# Side-chain swaps in a minibinder against CcmA

The target is the cell shape determination protein CcmA from Polynucleobacter.

Target sequence: MMFDQKKSTNYHLQFSNEIGTGSQVLGNLEGNGHFRVSGNFIGNITEAKGSKSTLVIDKNGVLKGDIHYTNLIVAGRIDGSITVDEKMEVYPSAVIRGDIRYKILDIHPDAKVDGLLSCAALDKVNSSESEVLELKTNKKSA

Starting binder sequence: MRRYRLIIERADDPARFEVPFDSDAADPEVRLNNTRGVVTLPDGRQLPAPLLTAAAALRYRMEREAA

Backbone model:
Amino acid sequence: MMFDQKKSTNYHLQFSNEIGTGSQVLGNLEGNGHFRVSGNFIGNITEAKGSKSTLVIDKNGVLKGDIHYTNLIVAGRIDGSITVDEKMEVYPSAVIRGDIRYKILDIHPDAKVDGLLSCAALDKVNSSESEVLELKTNKKSA
Amino acid sequence: MRRYRLIIERADDPARFEVPFDSDAADPEVRLNNTRGVVTLPDGRQLPAPLLTAAAALRYRMEREAA
């Protein structure tokens, strides 16, 4: 049903920065606030400190490079490594190749994703001492 | 050696798939190729992913089993 969206979805966000359809950018960008990419971007996108916002790769957007943002919505194409500090949502039209580090990752099954997934929420956990790994059991697996 | 659990949940349905695996890594990585419908665990096992039949987004989580 949502397989082919209107050309200009606002995702219930008020964007402070946009790269429009048909535009090309070569270089690195530091985004501040909600940022939308609807054109071609070759390079890396990072988020300004304190921004705590969302990057959107819109349906016609193509990004080749690495991303580090608080939240990410992907409806277009990404080739590169992705680090999302909180939530990443992947729409049915998305195509992603590369590694993804995330806390919350929602992927529509029609999306095409090929990459390594690493859940950041595990890293810092309380594995400070491995805990007494006494796994209680193999009672039921499945 | 640490024990982990890969969890795949439907956003609109509480059904979920859980797959335990062991890894020496503190930050284990799972390979997803959902075009081929395959998830590859750090121990090399490849599992068929039931991802192509879902109508809603799937949430990918990973937990380290508590001691």

All structures and binding outcomes here are model predictions, and experiments might show otherwise.

## 1. E29R + M62I

Binder E29, in a loop, rests on target L116, and strand residue M62 rests on target L122. This mutant is predicted to outperform the starting binder and becomes the parent. R29 keeps L116 and adds a salt bridge to target D99, while I62 packs against both C119 and L122. Charge pairing and broader hydrophobic contact may each contribute.

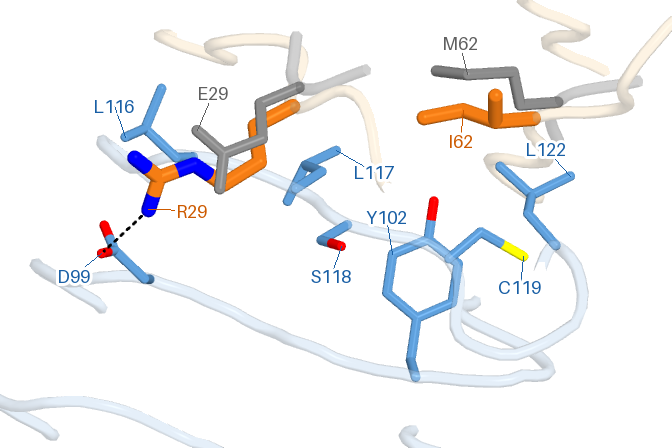
E29R + M62I near target D99, L116, C119 and L122, with old side chains gray, new ones orange and target residues blue. Dashes in these pictures mark polar contacts in a single prediction; only those that persist from model to model count as bonds in the text.

## 2. N33K + T53W

Binder N33, on a strand, lies against target D114, and loop residue T53 grazes target P109. The predicted change in binding is a large decrease. K33 only brushes V113 and D114, forming no salt bridge, and W53 still just grazes P109. The longer side chains seem to add bulk without useful contact.

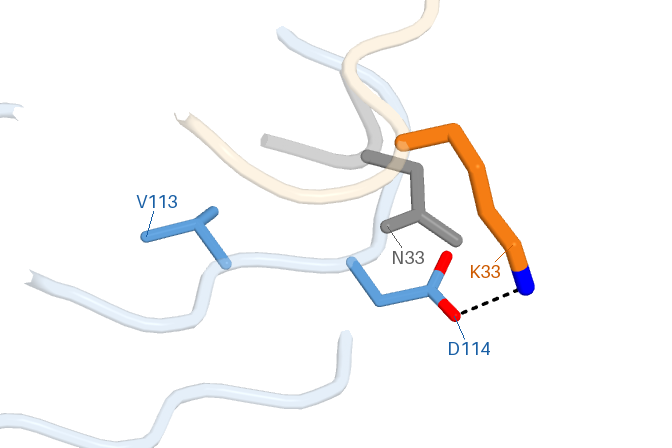
N33K beside target V113 and D114.

## 3. A55Q + L58V

Binder A55, in a loop, lightly touches target H108, and strand residue L58 pairs its backbone with target I107. With these swaps, the binder is expected to bind less tightly. Q55 remains marginal, while V58 keeps the pairing and packs on P109, so the contacts do not explain the decline.

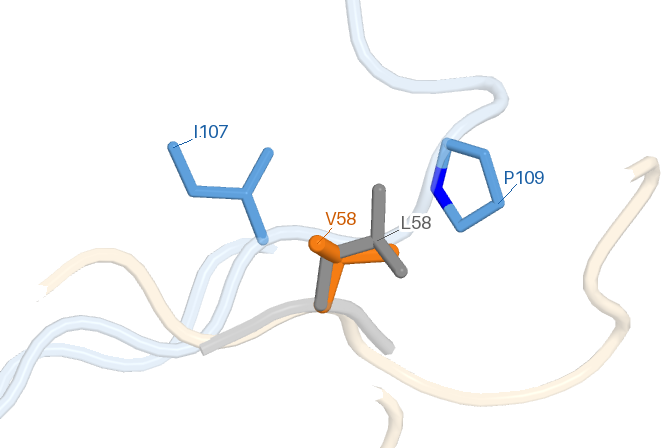
L58V beside target I107 and P109.

## 4. R29K + N33Y

Binder R29 bridges to target D99 and packs on L116, while N33 meets target D114. The mutant underperforms the parent in predicted binding. K29 contacts L116 and S118 but loses the bridge, and Y33 still lies against D114. Arginine's longer reach and broad charged group may suit D99 better, though Y33 could share the cost.

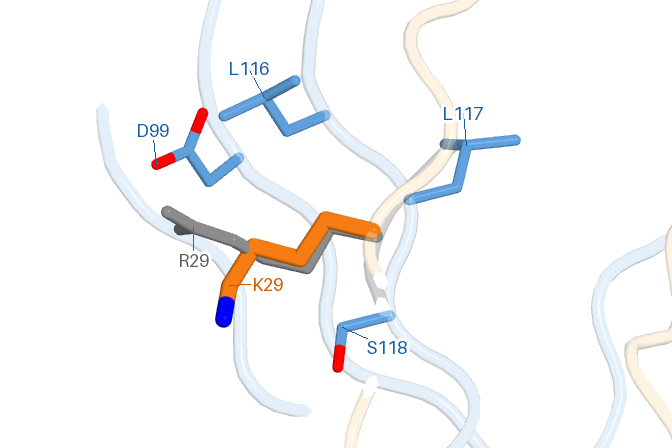
R29K with target D99, L116 and S118.

## 5. L32Y + N33R

Binder L32 packs on target V113 and L117 and pairs its backbone with G115; its strand neighbor N33 touches target D114. Computed binding falls sharply. Y32 adds contact with I107 and R33 bridges to D114, but binder N34 and Y60 lose their packing on target V113 and L117, respectively. The larger tyrosine may crowd this hydrophobic patch.

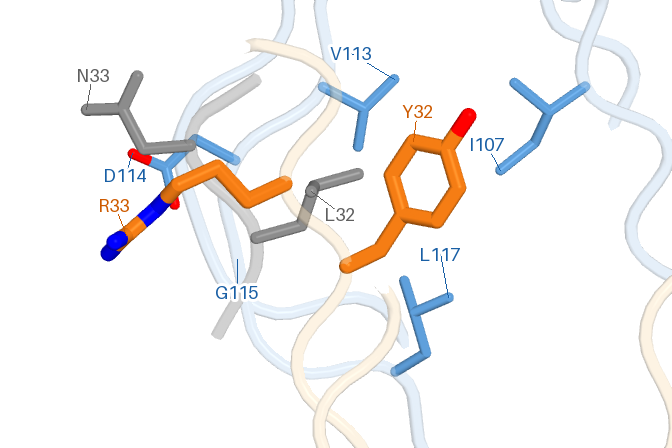
L32Y + N33R among target I107, V113, D114 and L117.

## 6. Y4R + R29E

Binder Y4, on the first strand, packs on target L122, and R29 bridges to target D99. Binding is expected to be much weaker, and the complex cannot be placed reliably. E29 cannot bridge to D99, but the starting binder had it and docked, so losing the aromatic Y4 probably matters too.

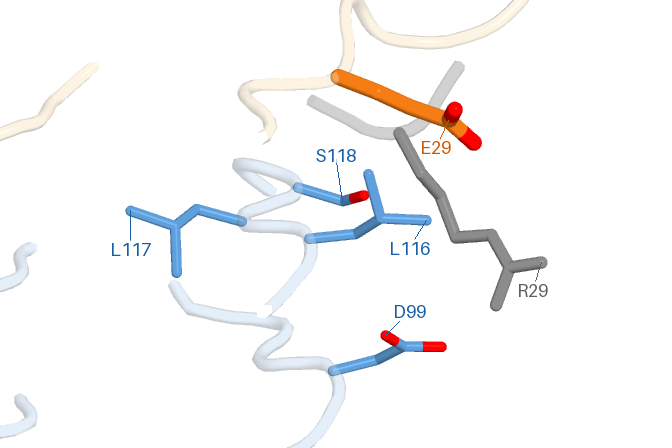
R29E with target D99, L116 and S118.

## 7. A56S + R59E

Binder A56, in a loop, grazes target P109. Strand residue R59 packs on target I104 and bridges to D106, although the positive K87 is close. The mutant is predicted to fall far short of the parent, with no dependable binding geometry. Repulsion between E59 and D106 is a plausible cause, but the serine's effect is not isolated.

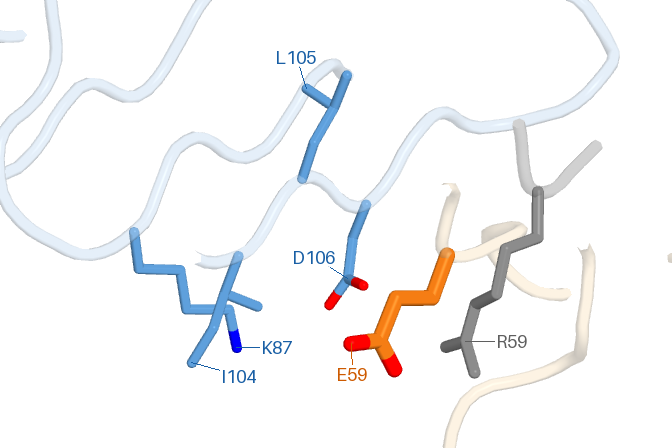
R59E near target K87, I104 and D106.

## 8. A57G + E63K

Binder loop residue A57 skims target D106 through P109, and strand residue E63 skims target L122. The computed effect is a decrease in binding. Both new residues remain peripheral, and binder N34 loses its packing on target V113, despite new hydrogen bonds elsewhere. Glycine may loosen the loop, though the charge reversal could also matter.

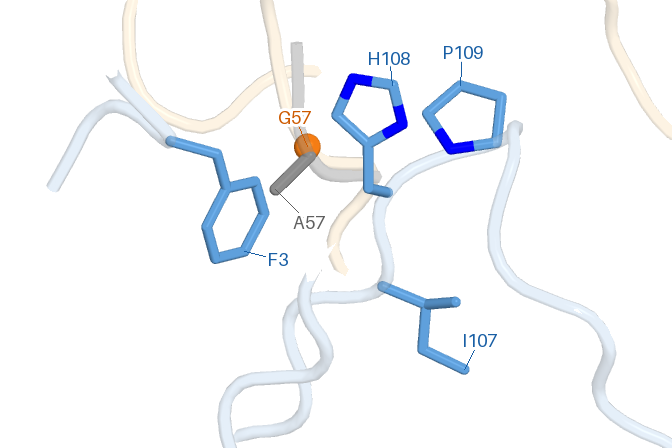
A57G with target F3, I107, H108 and P109.

## 9. A57L + I62L

Binder A57 lies lightly along target D106 through P109, and I62 packs on target C119 and L122. The binder is expected to bind far less tightly, and its placement is uncertain. Together with the glycine mutant, this suggests that alanine's size and backbone preferences suit position 57, although neither swap is tested alone.

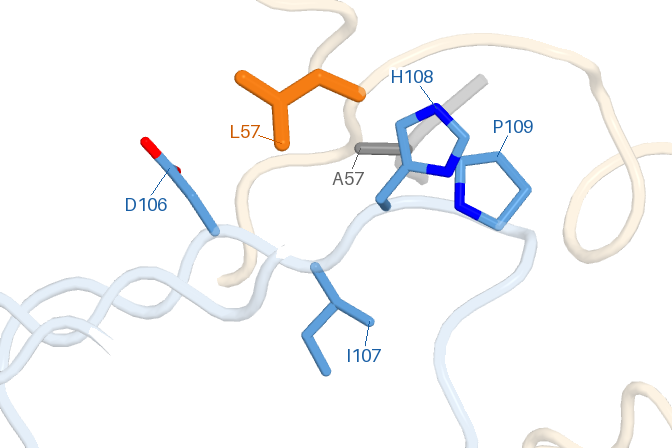
A57L alongside target D106, I107, H108 and P109.

## 10. L51F + T53S

In the binder's loop, L51 has no lasting target contact and T53 grazes target P109. The mutant is predicted to outperform the parent by a wide margin and replaces it. F51 just reaches P109, S53 makes no stable contact, and binder R64 gains a backbone hydrogen bond to target L122. Such sparse direct contacts suggest an indirect effect, perhaps a reshaped loop that seats the following strand better.

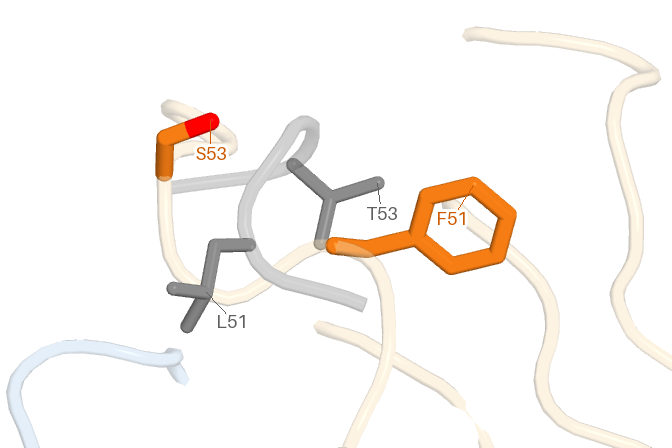
L51F + T53S, with no target residue near enough to draw.

## 11. A55W + R59Q

In the new parent, the backbone of binder A55 hydrogen-bonds to target H108, and R59 engages target I104 and D106. Predicted binding drops steeply. W55 loses the H108 bond, Q59 offers D106 only a neutral hydrogen bond, and binder R64 releases target L122. Both the lost charge pair and the bulk in the loop may be costly.

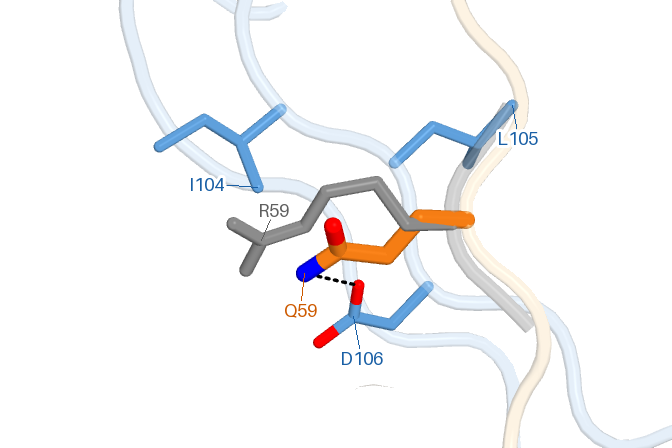
R59Q beside target I104, L105 and D106.

## 12. R45W + L58W

Binder strand residue R45 makes no persistent target contact, while L58 pairs with target I107 and packs on P109. Much weaker binding is expected. W58 preserves those contacts and W45 adds none, but the bond from binder R64 to target L122 disappears. The local contacts leave the loss unexplained; either tryptophan might strain the binder's fold.

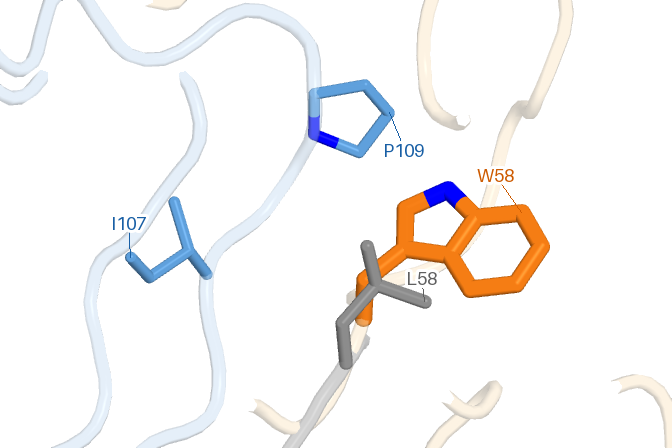
L58W beside target I107 and P109.

## 13. N34V + A56H

Binder loop residue N34 hydrogen-bonds to the backbone of target A111 and V113, and A56 brushes target H108 and P109. The mutant lags far behind the parent in predicted binding and has no trustworthy docked position. Valine lacks the side-chain amide that can bond to exposed backbone, a likely liability, though H56 may also interfere.

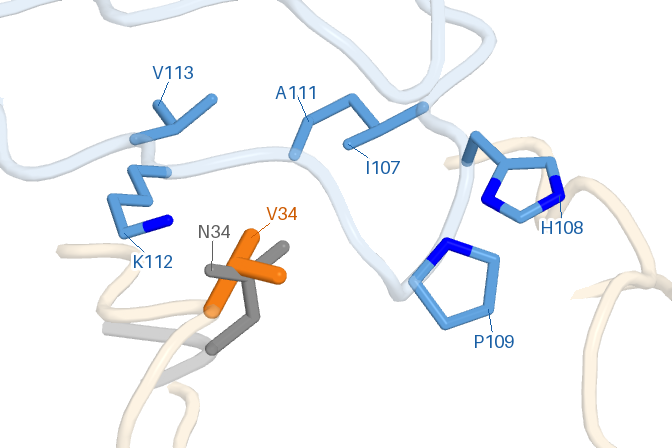
N34V near target P109, A111, K112 and V113.

## 14. A55P + R59L

Binder A55 bonds to target H108 through its backbone, and R59 pairs with target D106 while packing on I104. The modelled result is a large loss of binding. P55, which has no backbone NH, loses the H108 bond, and L59 only skims I104 through D106. Binder R64 also releases target L122. Every replacement tried at 59 removes the positive charge and accompanies a large predicted loss, suggesting that the salt bridge matters.

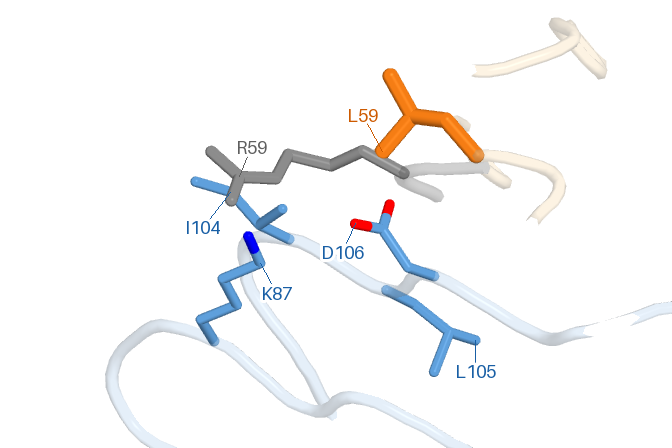
R59L near target K87, I104 and D106.

## 15. R16H + V19F

Binder R16 and V19 lie on the second strand, without sustained target contact. With these swaps, binding is expected to be far weaker. Neither new residue engages the target, yet the bonds from binder A55 to target H108 and from binder R64 to target L122 vanish. A disturbance may spread through the binder's fold.

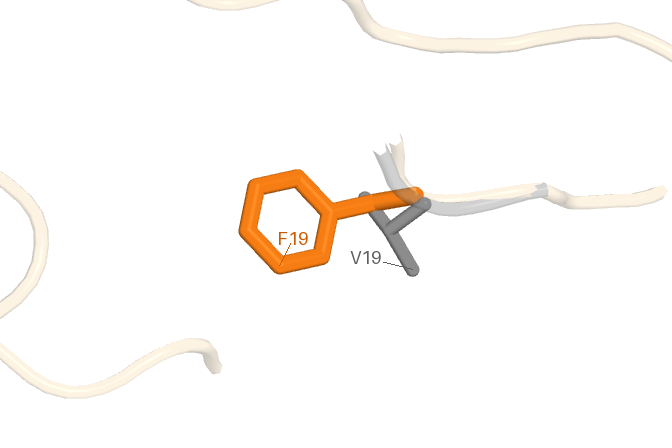
V19F, with no target residue within drawing range.

## 16. E18N + R31K

Binder E18, on the second strand, has no regular target contact, while R31, on the third, bridges to target D114 and packs on L116. The mutant is predicted to underperform the parent greatly. K31 keeps both contacts and adds G115, N18 stays uninvolved, and binder R64 loses its bond to target L122. These contacts do not account for so large a drop.

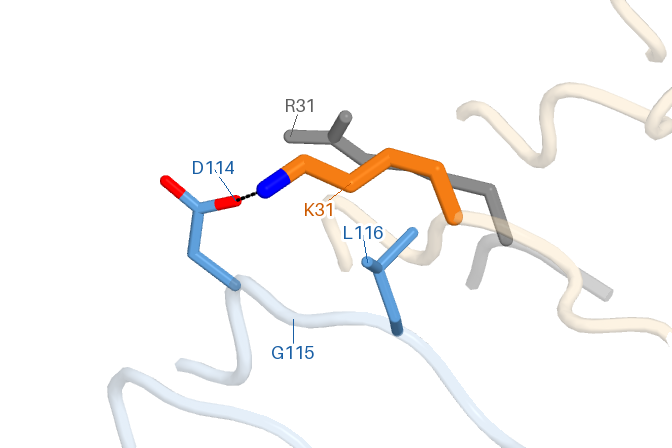
R31K beside target D114, G115 and L116.

## 17. A26L + R31P

Binder loop residue A26 grazes target L122, and R31 engages target D114 and L116. The predicted effect is a large decrease, with a shift in the binder's position. L26 remains marginal, and P31 keeps L116 but loses the salt bridge. Binder N33 also leaves target D114, and N34 trades a bond to target V113 for one to P109. Proline probably distorts this pairing strand.

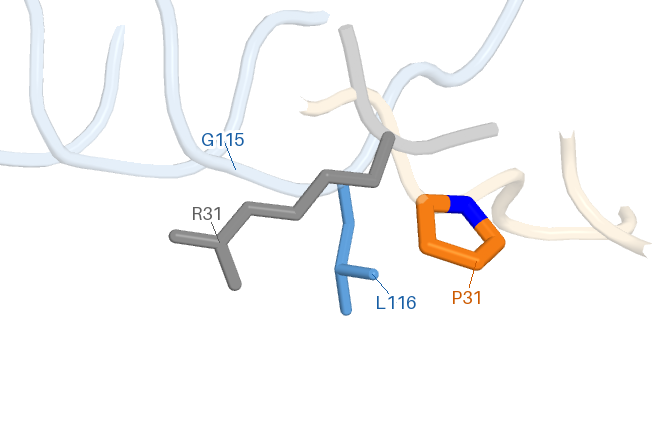
R31P beside target G115 and L116.

## 18. P20I + A56V

Binder P20, on the second strand, makes no consistent target contact, and loop residue A56 brushes target H108 and P109. The binder is expected to bind less tightly and docks differently. V56 now grazes target L117 and S118, while I20 remains out of contact. Either swap could disfavor the parent's arrangement; the contacts do not show which.

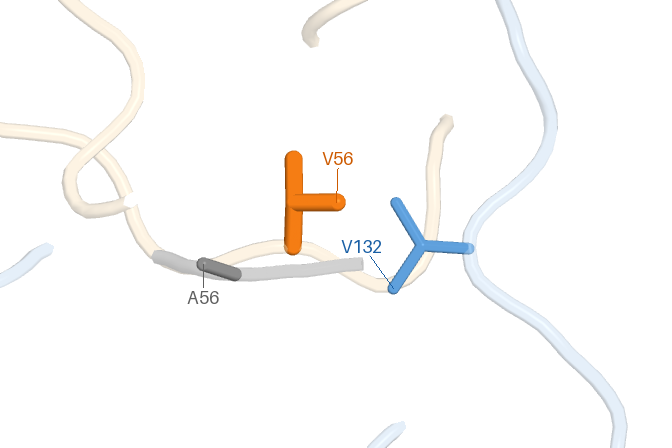
A56V with target V132.

## Best design and target preferences

The best design is mutant 10, carrying E29R + L51F + T53S + M62I. It is predicted to bind far better than the start, with a confidently modelled interface.

Final binder sequence: MRRYRLIIERADDPARFEVPFDSDAADPRVRLNNTRGVVTLPDGRQLPAPFLSAAAALRYRIEREAA

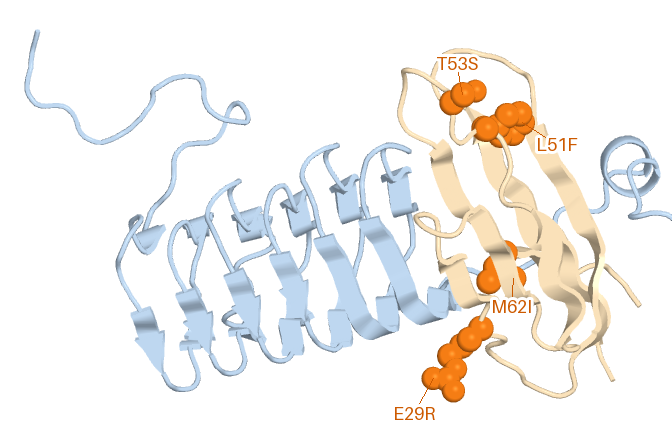
The whole final complex, with the target pale blue, the binder pale orange and side chains that differ from the start as orange spheres.

The predictions favor backbone pairing along two target edges: binder V30, L32 and N34 with target L117, G115 and V113, and binder L58 and Y60 with target I107 and L105. Binder R64 adds a backbone bond to target L122.

Around this framework, they favor arginines at binder positions 29, 31 and 59, facing target D99, D114 and D106. Hydrophobic side chains cover the nonpolar surface: binder L32 on target V113 and L117, Y60 on I107 and L117, L58 on P109, and I62 on C119 and L122. Asparagines suit binder 33 and 34, bonding to target D114 and nearby backbone. In the binder's loop, F51 with S53 is favored, followed by alanines at 55 through 57.

The predictions argue against removing those positive charges, putting proline in a pairing strand, enlarging L32 or the loop alanines, and assuming that residues outside the interface can change freely. Because every mutant carries paired swaps, each single-position preference remains an inference.